# Side-chain edits to a minibinder against NrdR

## The binding surface

The binder covered a mostly helical surface near the C-terminus of the transcriptional repressor NrdR, where nonpolar side chains lie among charged ones. All structures here came from modelling, and every effect on binding was a prediction drawn from the modelled interface, not a measurement.

Target sequence: MKCPYCGYIEDRVIDSRPTDEGSAIRRRRECSKCLKRFTTYEKVESLPIMVIKKDKSRQAFDREKLLNGILRACEKRPVSIEQLEKLVDDIESQIHNSLQREVTSKDIGEMVMAKLKNLDEVAYVRFASVYRQFKDINTFMDELRKLLNEK

Starting binder, 91 residues: SIRDILIQILQQFGVDPEIVEGMTINELMVMIIKRLRRFKERRRKEEEEEEEEEDDEERRERIRRIREENERLMERIRRLIDKLERIFEEQ

Modelled complex:
Amino acid sequence: MKCPYCGYIEDRVIDSRPTDEGSAIRRRRECSKCLKRFTTYEKVESLPIMVIKKDKSRQAFDREKLLNGILRACEKRPVSIEQLEKLVDDIESQIHNSLQREVTSKDIGEMVMAKLKNLDEVAYVRFASVYRQFKDINTFMDELRKLLNEK
Amino acid sequence: SIRDILIQILQQFGVDPEIVEGMTINELMVMIIKRLRRFKERRRKEEEEEEEEEDDEERRERIRRIREENERLMERIRRLIDKLERIFEEQ
Repeated sequence: MKCPYCGYIEDRVIDSRPTDEGSAIRRRRECSKCLKRFTTYEKVESLPIMVIKKDKSRQAFDREKLLNGILRACEKRPVSIEQLEKLVDDIESQIHNSLQREVTSKDIGEMVMAKLKNLDEVAYVRFASVYRQFKDINTFMDELRKLLNEK
Repeated sequence: SIRDILIQILQQFGVDPEIVEGMTINELMVMIIKRLRRFKERRRKEEEEEEEEEDDEERRERIRRIREENERLMERIRRLIDKLERIFEEQ
């Protein structure tokens, strides 16, 4: 790490201690050139995830909004809050590991649907219905007849 | 009622009516479309397997029975769709 006193880039860590109840690591470092000591703090990188809506507007990812939407789809379903919290954690990790700082709301919805499909079909369908609303019964019947007539 | 017929269609796919209790009509419709697409994809794969040369008469008979069951299921669904159409036309 660049020394704040002389600009040399090599140092050694002489002490490491957790701080902020384990959310950071405080390190004492000694510059290999000037031998002066300085302190650094190491934290998990917290990159904002931006959600790009269909109209191209951008909003920060809101974990609680997503979780609440999923909770409504899982009403009266045998799915625990812990399972849903893990589901949201997995989605956040998936976006972070992709090294993308922006995702579309469509991509997030598809990630949720994929995970719910394996968890509870009714919850999956209830969530998916946000993306598919039949205008009326005739529209549904037309689509159903098309599917029945296809090979 | 429209709801009852939609539930009957889902029963053709083996869905227990209690599982879909509380679903809206739109949610039932979405579920039916997804189930039918899944069924048609499975049927298409079964037809591809039948095209392979086969010496096993027992396997051929099993495939014929599956095909017949699929046709009866499709006929039951078509009759239910006809009921839906008649209900809507009466309104």

Binder helix 2 ran along the target from E121 and V125, past a loop containing R132 and F134, to F140, L144 and L147. Binder helix 3 lay against the target's I137, M141, R145 and L148. Each step applied one or more edits to the reference, meaning the best design up to that point, and was compared with it. Edits always refer to binder residues.

## Charged side chains of helices 2 and 3

Step 1 combined E27Q, K40R and E61R. Binder E27 had formed a salt bridge with target R126, K40 had hydrogen-bonded to the backbone of target L147 and E150, and E61 had made no steady contact. The variant was expected to be a weaker binder and was set aside. The model could not place it reliably on the target, so its contacts were unknown and no single edit could be blamed.

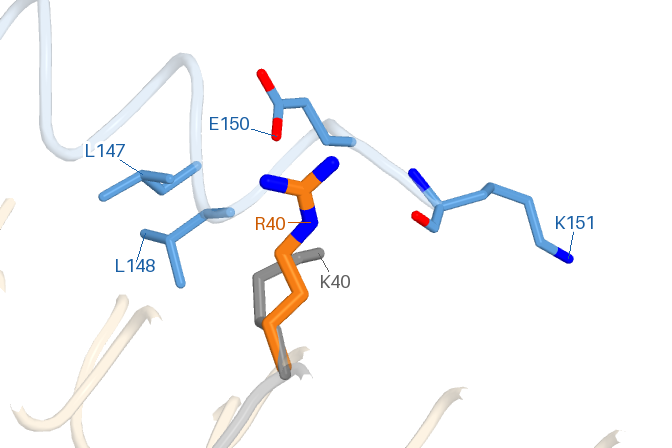
K40R in the variant laid onto the earlier design's pose, with the old side chain in gray, the new one in orange and target L147, L148, E150 and K151 in blue. Each close-up shows one of several predicted models, with close polar atoms joined by dashes; some don't hold up in repeat predictions, and the text doesn't count them.

Step 2 made the single edit R78I in helix 3, where the arginine had donated a hydrogen bond to the backbone of target L148. Predicted affinity fell, and R78 was retained. No dependable binding geometry emerged. An isoleucine side chain cannot donate a hydrogen bond, so the loss of a polar contact at the end of the target helix was one plausible cause.

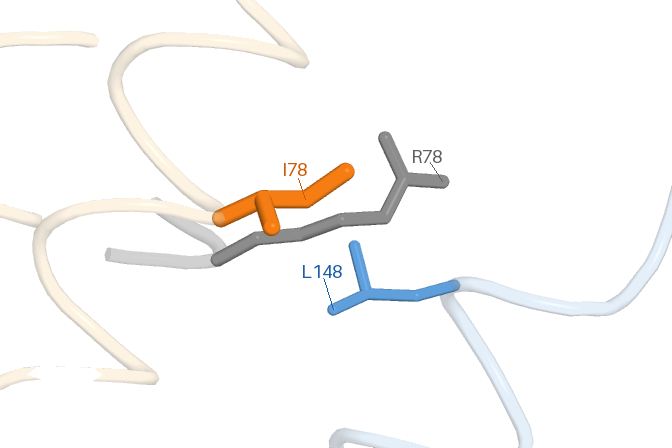
R78I beside target L148.

In step 3, R35G removed a helix 2 side chain that had been salt-bridged to target E121. This was predicted to diminish binding, and the starting design remained the reference. The placement of the variant was again uncertain. Glycine offers no charge to pair with E121 and also tends to destabilize helices, and either effect may have contributed.

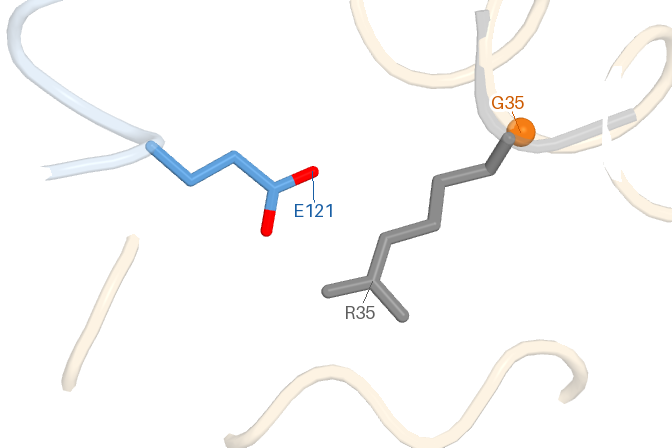
R35G near target E121, with the variant laid onto the earlier design's pose.

## Helix 2 and its flanking contacts

Step 4 introduced M31F where the methionine had rested against target E121 and V125. Predicted binding was greatly improved, and the variant became the reference. The phenylalanine touched the same residues, while binder V30 gained contact with target S129 and binder L84 with target I137. A broad, rigid ring probably covered the valine and the nonpolar stem of the glutamate more fully than a flexible methionine had, although the contacts alone did not account for so large an effect.

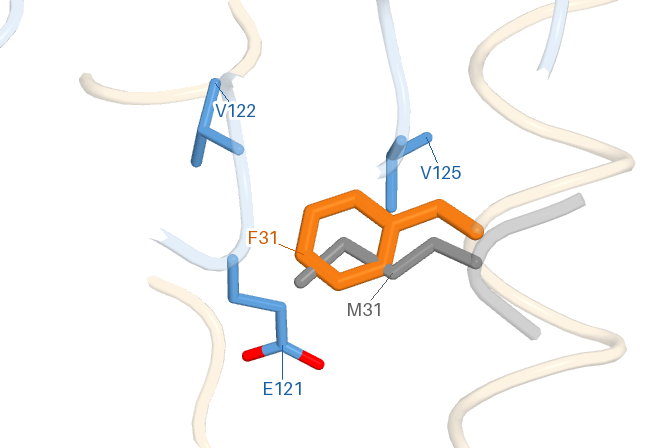
M31F with target E121, V122 and V125.

Step 5 tested R37Y. The arginine had paired with target E143 and leaned on L147. The edit was predicted to boost binding and was carried forward. Tyrosine gave up the salt bridge but stayed against L147. Elsewhere, binder L36 reached target L144, binder I81 exchanged target L148 for R145, and binder K40 lost its packing against target E150. An aromatic face over the leucine was apparently worth more here than the ion pair, which water can readily compete with at a protein surface.

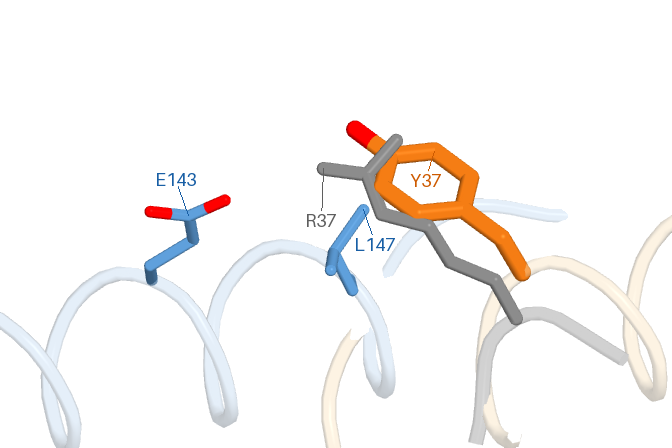
R37Y with target E143 and L147.

Step 6 brought together I19D, K34H and F88V. In the reference, loop residue I19 had touched target V122, K34 had lain against target Y124 and hydrogen-bonded to it, and F88 had contacted target I137 and N138. Predicted affinity rose, and all three edits entered the reference. D19 formed a salt bridge with target R77, H34 hydrogen-bonded to target E121 while staying against Y124, and V88 sat against target I137 and M141. Binder F31 also extended its contact to target V122. Each new side chain suited its surroundings chemically, but the gain could be assigned only to the set.

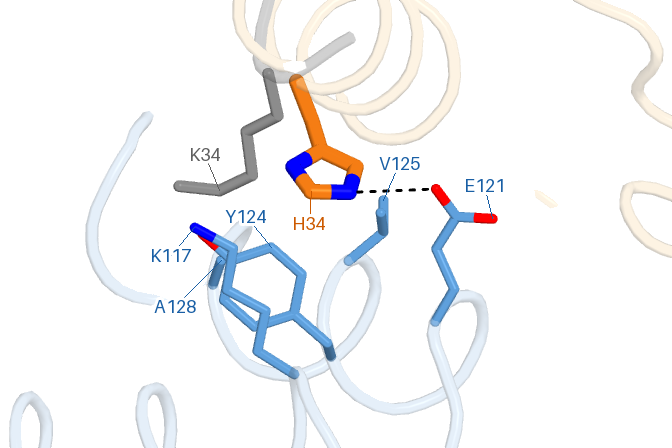
K34H among target K117, E121, Y124, V125 and A128.

## Along the binding face of helix 2

Step 7 comprised R35K, L36M and K40R. Binder R35 had paired with target E121, L36 had contacted target L147 and L148, and K40 had both a salt bridge to target E150 and a hydrogen bond to the L147 backbone. Predicted binding was essentially unchanged, so the reference stood. K35 and R40 preserved the salt bridges, though R40 now lay against L147 without the hydrogen bond, and M36 additionally reached target L144. Each edit conserved charge or nonpolar character, which probably explained the small net effect.

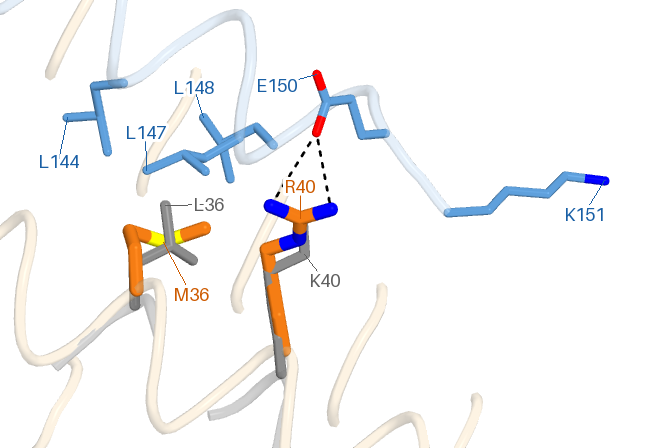
K40R and L36M with target L144, L147, L148, E150 and K151.

The edits of step 8 were E21K, V30P and H34R. Loop residue E21 had no consistent partner, V30 had nestled among target V125, S129 and R132, and H34 had engaged target E121 and Y124. The result was expected to be a far weaker binder and was discarded. It could not be positioned with any confidence. Proline lacks the backbone amide hydrogen used in helical hydrogen bonding and could have distorted helix 2 in the middle of the interface, but the three edits were not separated.

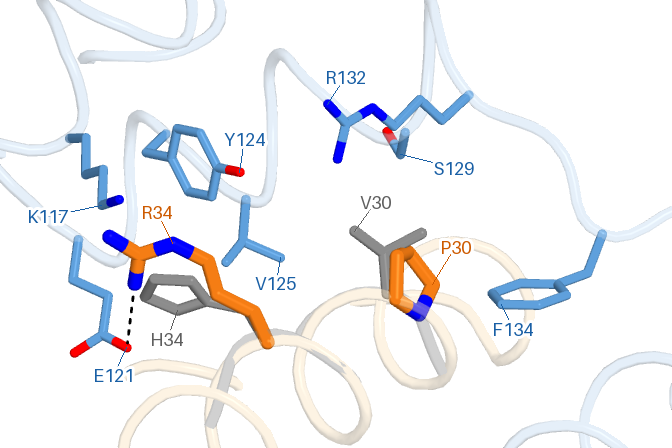
H34R and V30P with target K117, E121, Y124, V125, S129, R132 and F134.

Step 9 joined E27Q, M29L and F31H. By this stage E27 only grazed target V125, R126 and S129. M29 had contacted target F134, I137 and F140, and F31 had covered target E121, V122 and V125. Predicted affinity fell sharply, and the reference was kept. Q27 and L29 touched the same residues as their predecessors, whereas H31 gained a hydrogen bond to E121 but lost V122. Nonpolar contacts from binder L6, I32 and I77 also disappeared. A more polar ring may have been a poor match for the two valines, though M29L or E27Q could have shared responsibility.

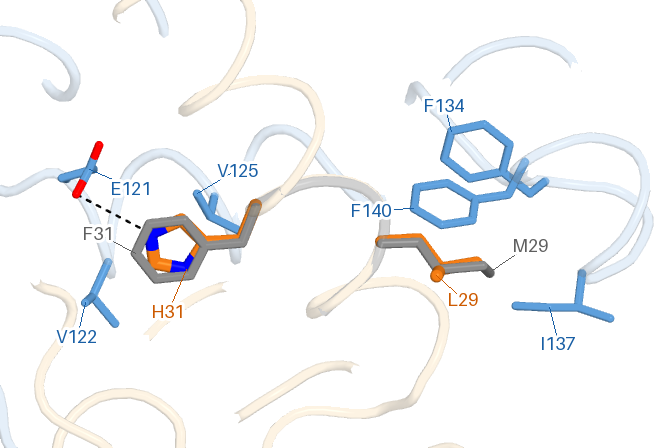
M29L and F31H with target E121, V122, V125, F134, I137 and F140.

Step 10 applied E27Q alone, at the glutamate that skimmed target V125, R126 and S129. Predicted binding stayed about the same, and the edit was not adopted. Glutamine was just as marginal to the interface, suggesting that the charge mattered little in this reference. The loss in step 9 therefore more likely came from M29L, F31H or both.

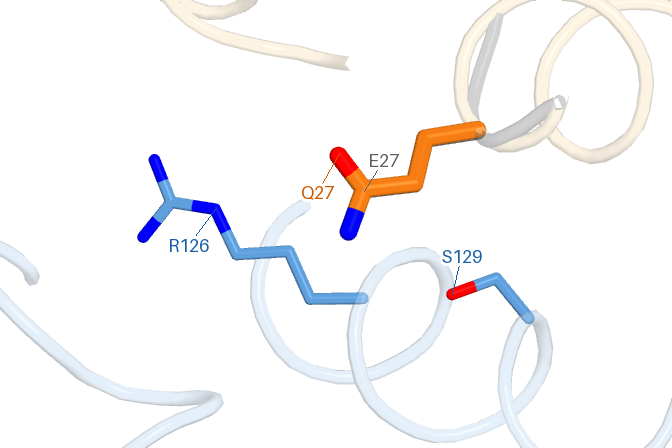
E27Q near target R126 and S129.

Step 11 examined K40R by itself, replacing the lysine that bridged to target E150 and hydrogen-bonded to the L147 backbone. The variant was expected to bind about as well as the reference, which stayed in place. Arginine maintained both interactions and also rested against L147, while binder R78 lost its hydrogen bond to target L148. Either long, positive side chain seemed adequate at position 40.

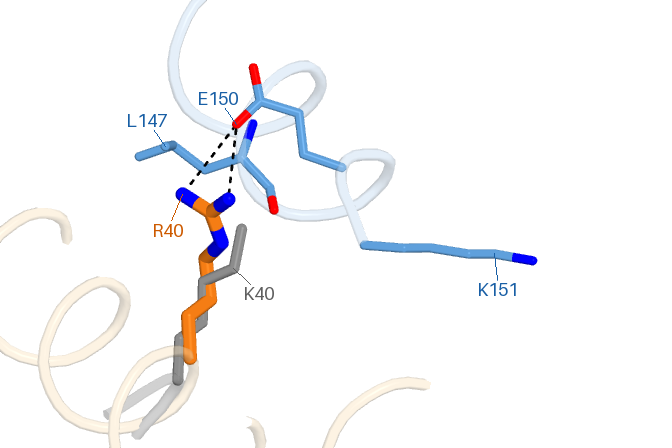
K40R with target L147, E150 and K151.

Step 12 grouped F31N, H34N and L36W. F31 had spanned target E121, V122 and V125, H34 had contacted target E121 and Y124, and L36 had lain against target L147 and L148. Together the edits were predicted to diminish binding severely, and none was kept. N31 touched only V125, N34 hydrogen-bonded to Y124 but left E121, and W36 retained the leucine's partners. Binder V30 lost target V125, binder I33 lost target L144, and binder K40 lost its backbone hydrogen bond. Reduced coverage by the small, polar N31 would agree with steps 4 and 9, but the edit at 34 or the bulk of tryptophan could also have been costly.

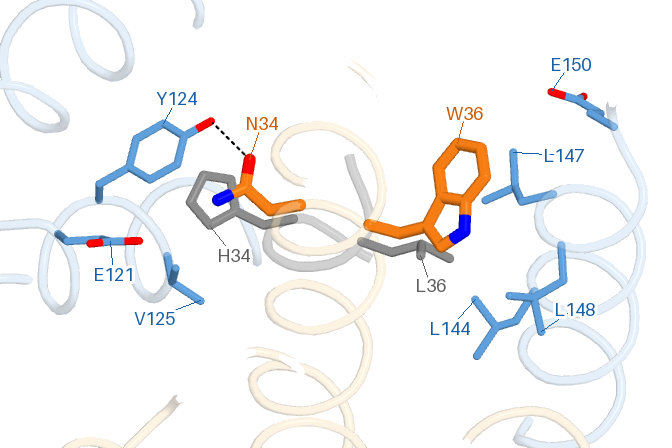
L36W and H34N with target E121, Y124, V125, L144, L147, L148 and E150.

In step 13, V30H replaced the valine lodged among target V125, S129 and R132. Predicted binding was reduced, and V30 was retained. The histidine reached target F134 and hydrogen-bonded to the R132 backbone, but no longer touched V125. The site appeared to favor a compact nonpolar side chain, and the added hydrogen bond did not compensate for its loss.

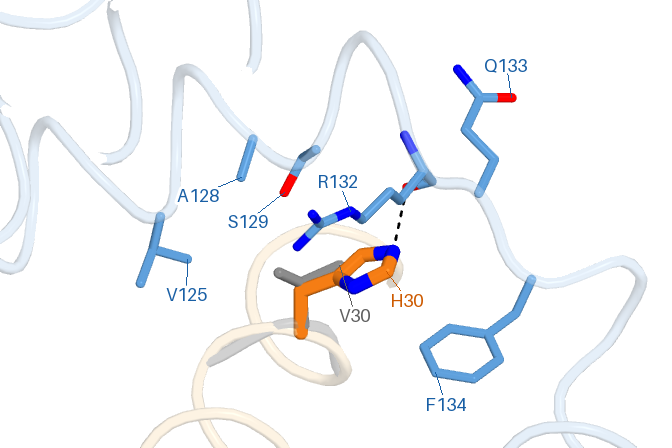
V30H among target V125, A128, S129, R132, Q133 and F134.

Step 14 made R38K, at another arginine paired with target E121. There was no appreciable change in predicted affinity, and the reference was unaltered. Lysine formed the same salt bridge, so the positive charge probably mattered more than the group carrying it.

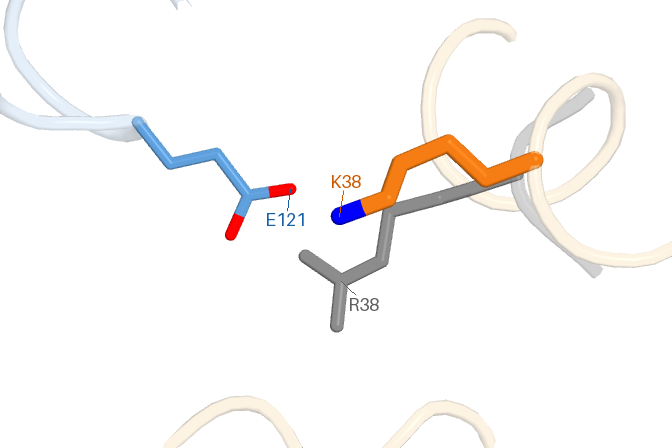
R38K beside target E121.

## The binder loop and the interface rim

Step 15 combined D19E, E27P and M74I. D19 had paired with target R77, E27 had brushed target V125, R126 and S129, and M74 had touched target L148. Predicted binding was effectively unchanged, and the edits were not carried forward. E19 kept the salt bridge, P27 lay against S129, and I74 stayed on L148. Binder R78 moved its hydrogen bond from the target's L148 backbone to N149. Proline was probably tolerated because position 27 lies near the start of helix 2, where a backbone amide hydrogen is less needed than deeper in the helix.

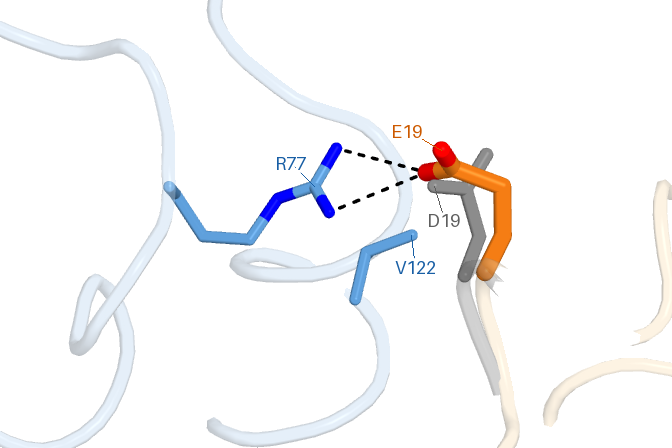
D19E with target R77 and V122.

## The complex and the target's preferences

The best design overall was the reference established in step 6, carrying I19D, M31F, K34H, R37Y and F88V. Its interface was modelled with confidence, and it was expected to be a far stronger binder than the starting design.

Final sequence: SIRDILIQILQQFGVDPEDVEGMTINELMVFIIHRLYRFKERRRKEEEEEEEEEDDEERRERIRRIREENERLMERIRRLIDKLERIVEEQ

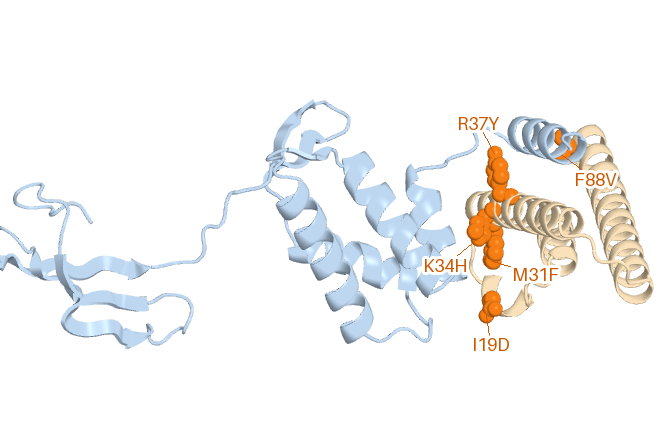
The whole final complex, with the target in pale blue, the binder in pale orange and the side chains that differ from the start as orange spheres.

The predictions favored nonpolar coverage of two target patches. At V122 and V125, they preferred phenylalanine at binder position 31, the largest gain from a single edit, with a compact valine at 30. On the patch running from F134 to L148, they preferred tyrosine to arginine at 37, over L147. Binder M29, I32, I33, L36, M74, I77, I81, L84 and V88 completed this nonpolar face, although none was varied alone.

Around these patches, the favored design matched the target's charges. It placed positive side chains at binder positions 35 and 38 for target E121 and at 40 for E150, with lysine and arginine seemingly interchangeable. Acidic residues at binder 19, 82 and 85 faced target R77 and R145. Binder N26 and R78 hydrogen-bonded to the target backbone and H34 to E121, while position 27 was permissive in the later reference.

The predictions argued against glycine at 35, isoleucine at 78 and histidine at 30. Less directly, from combined edits, they also argued against polar residues at 31 and proline at 30. A new hydrogen bond did not rescue predicted binding in variants that gave up nonpolar contact with target V122 or V125.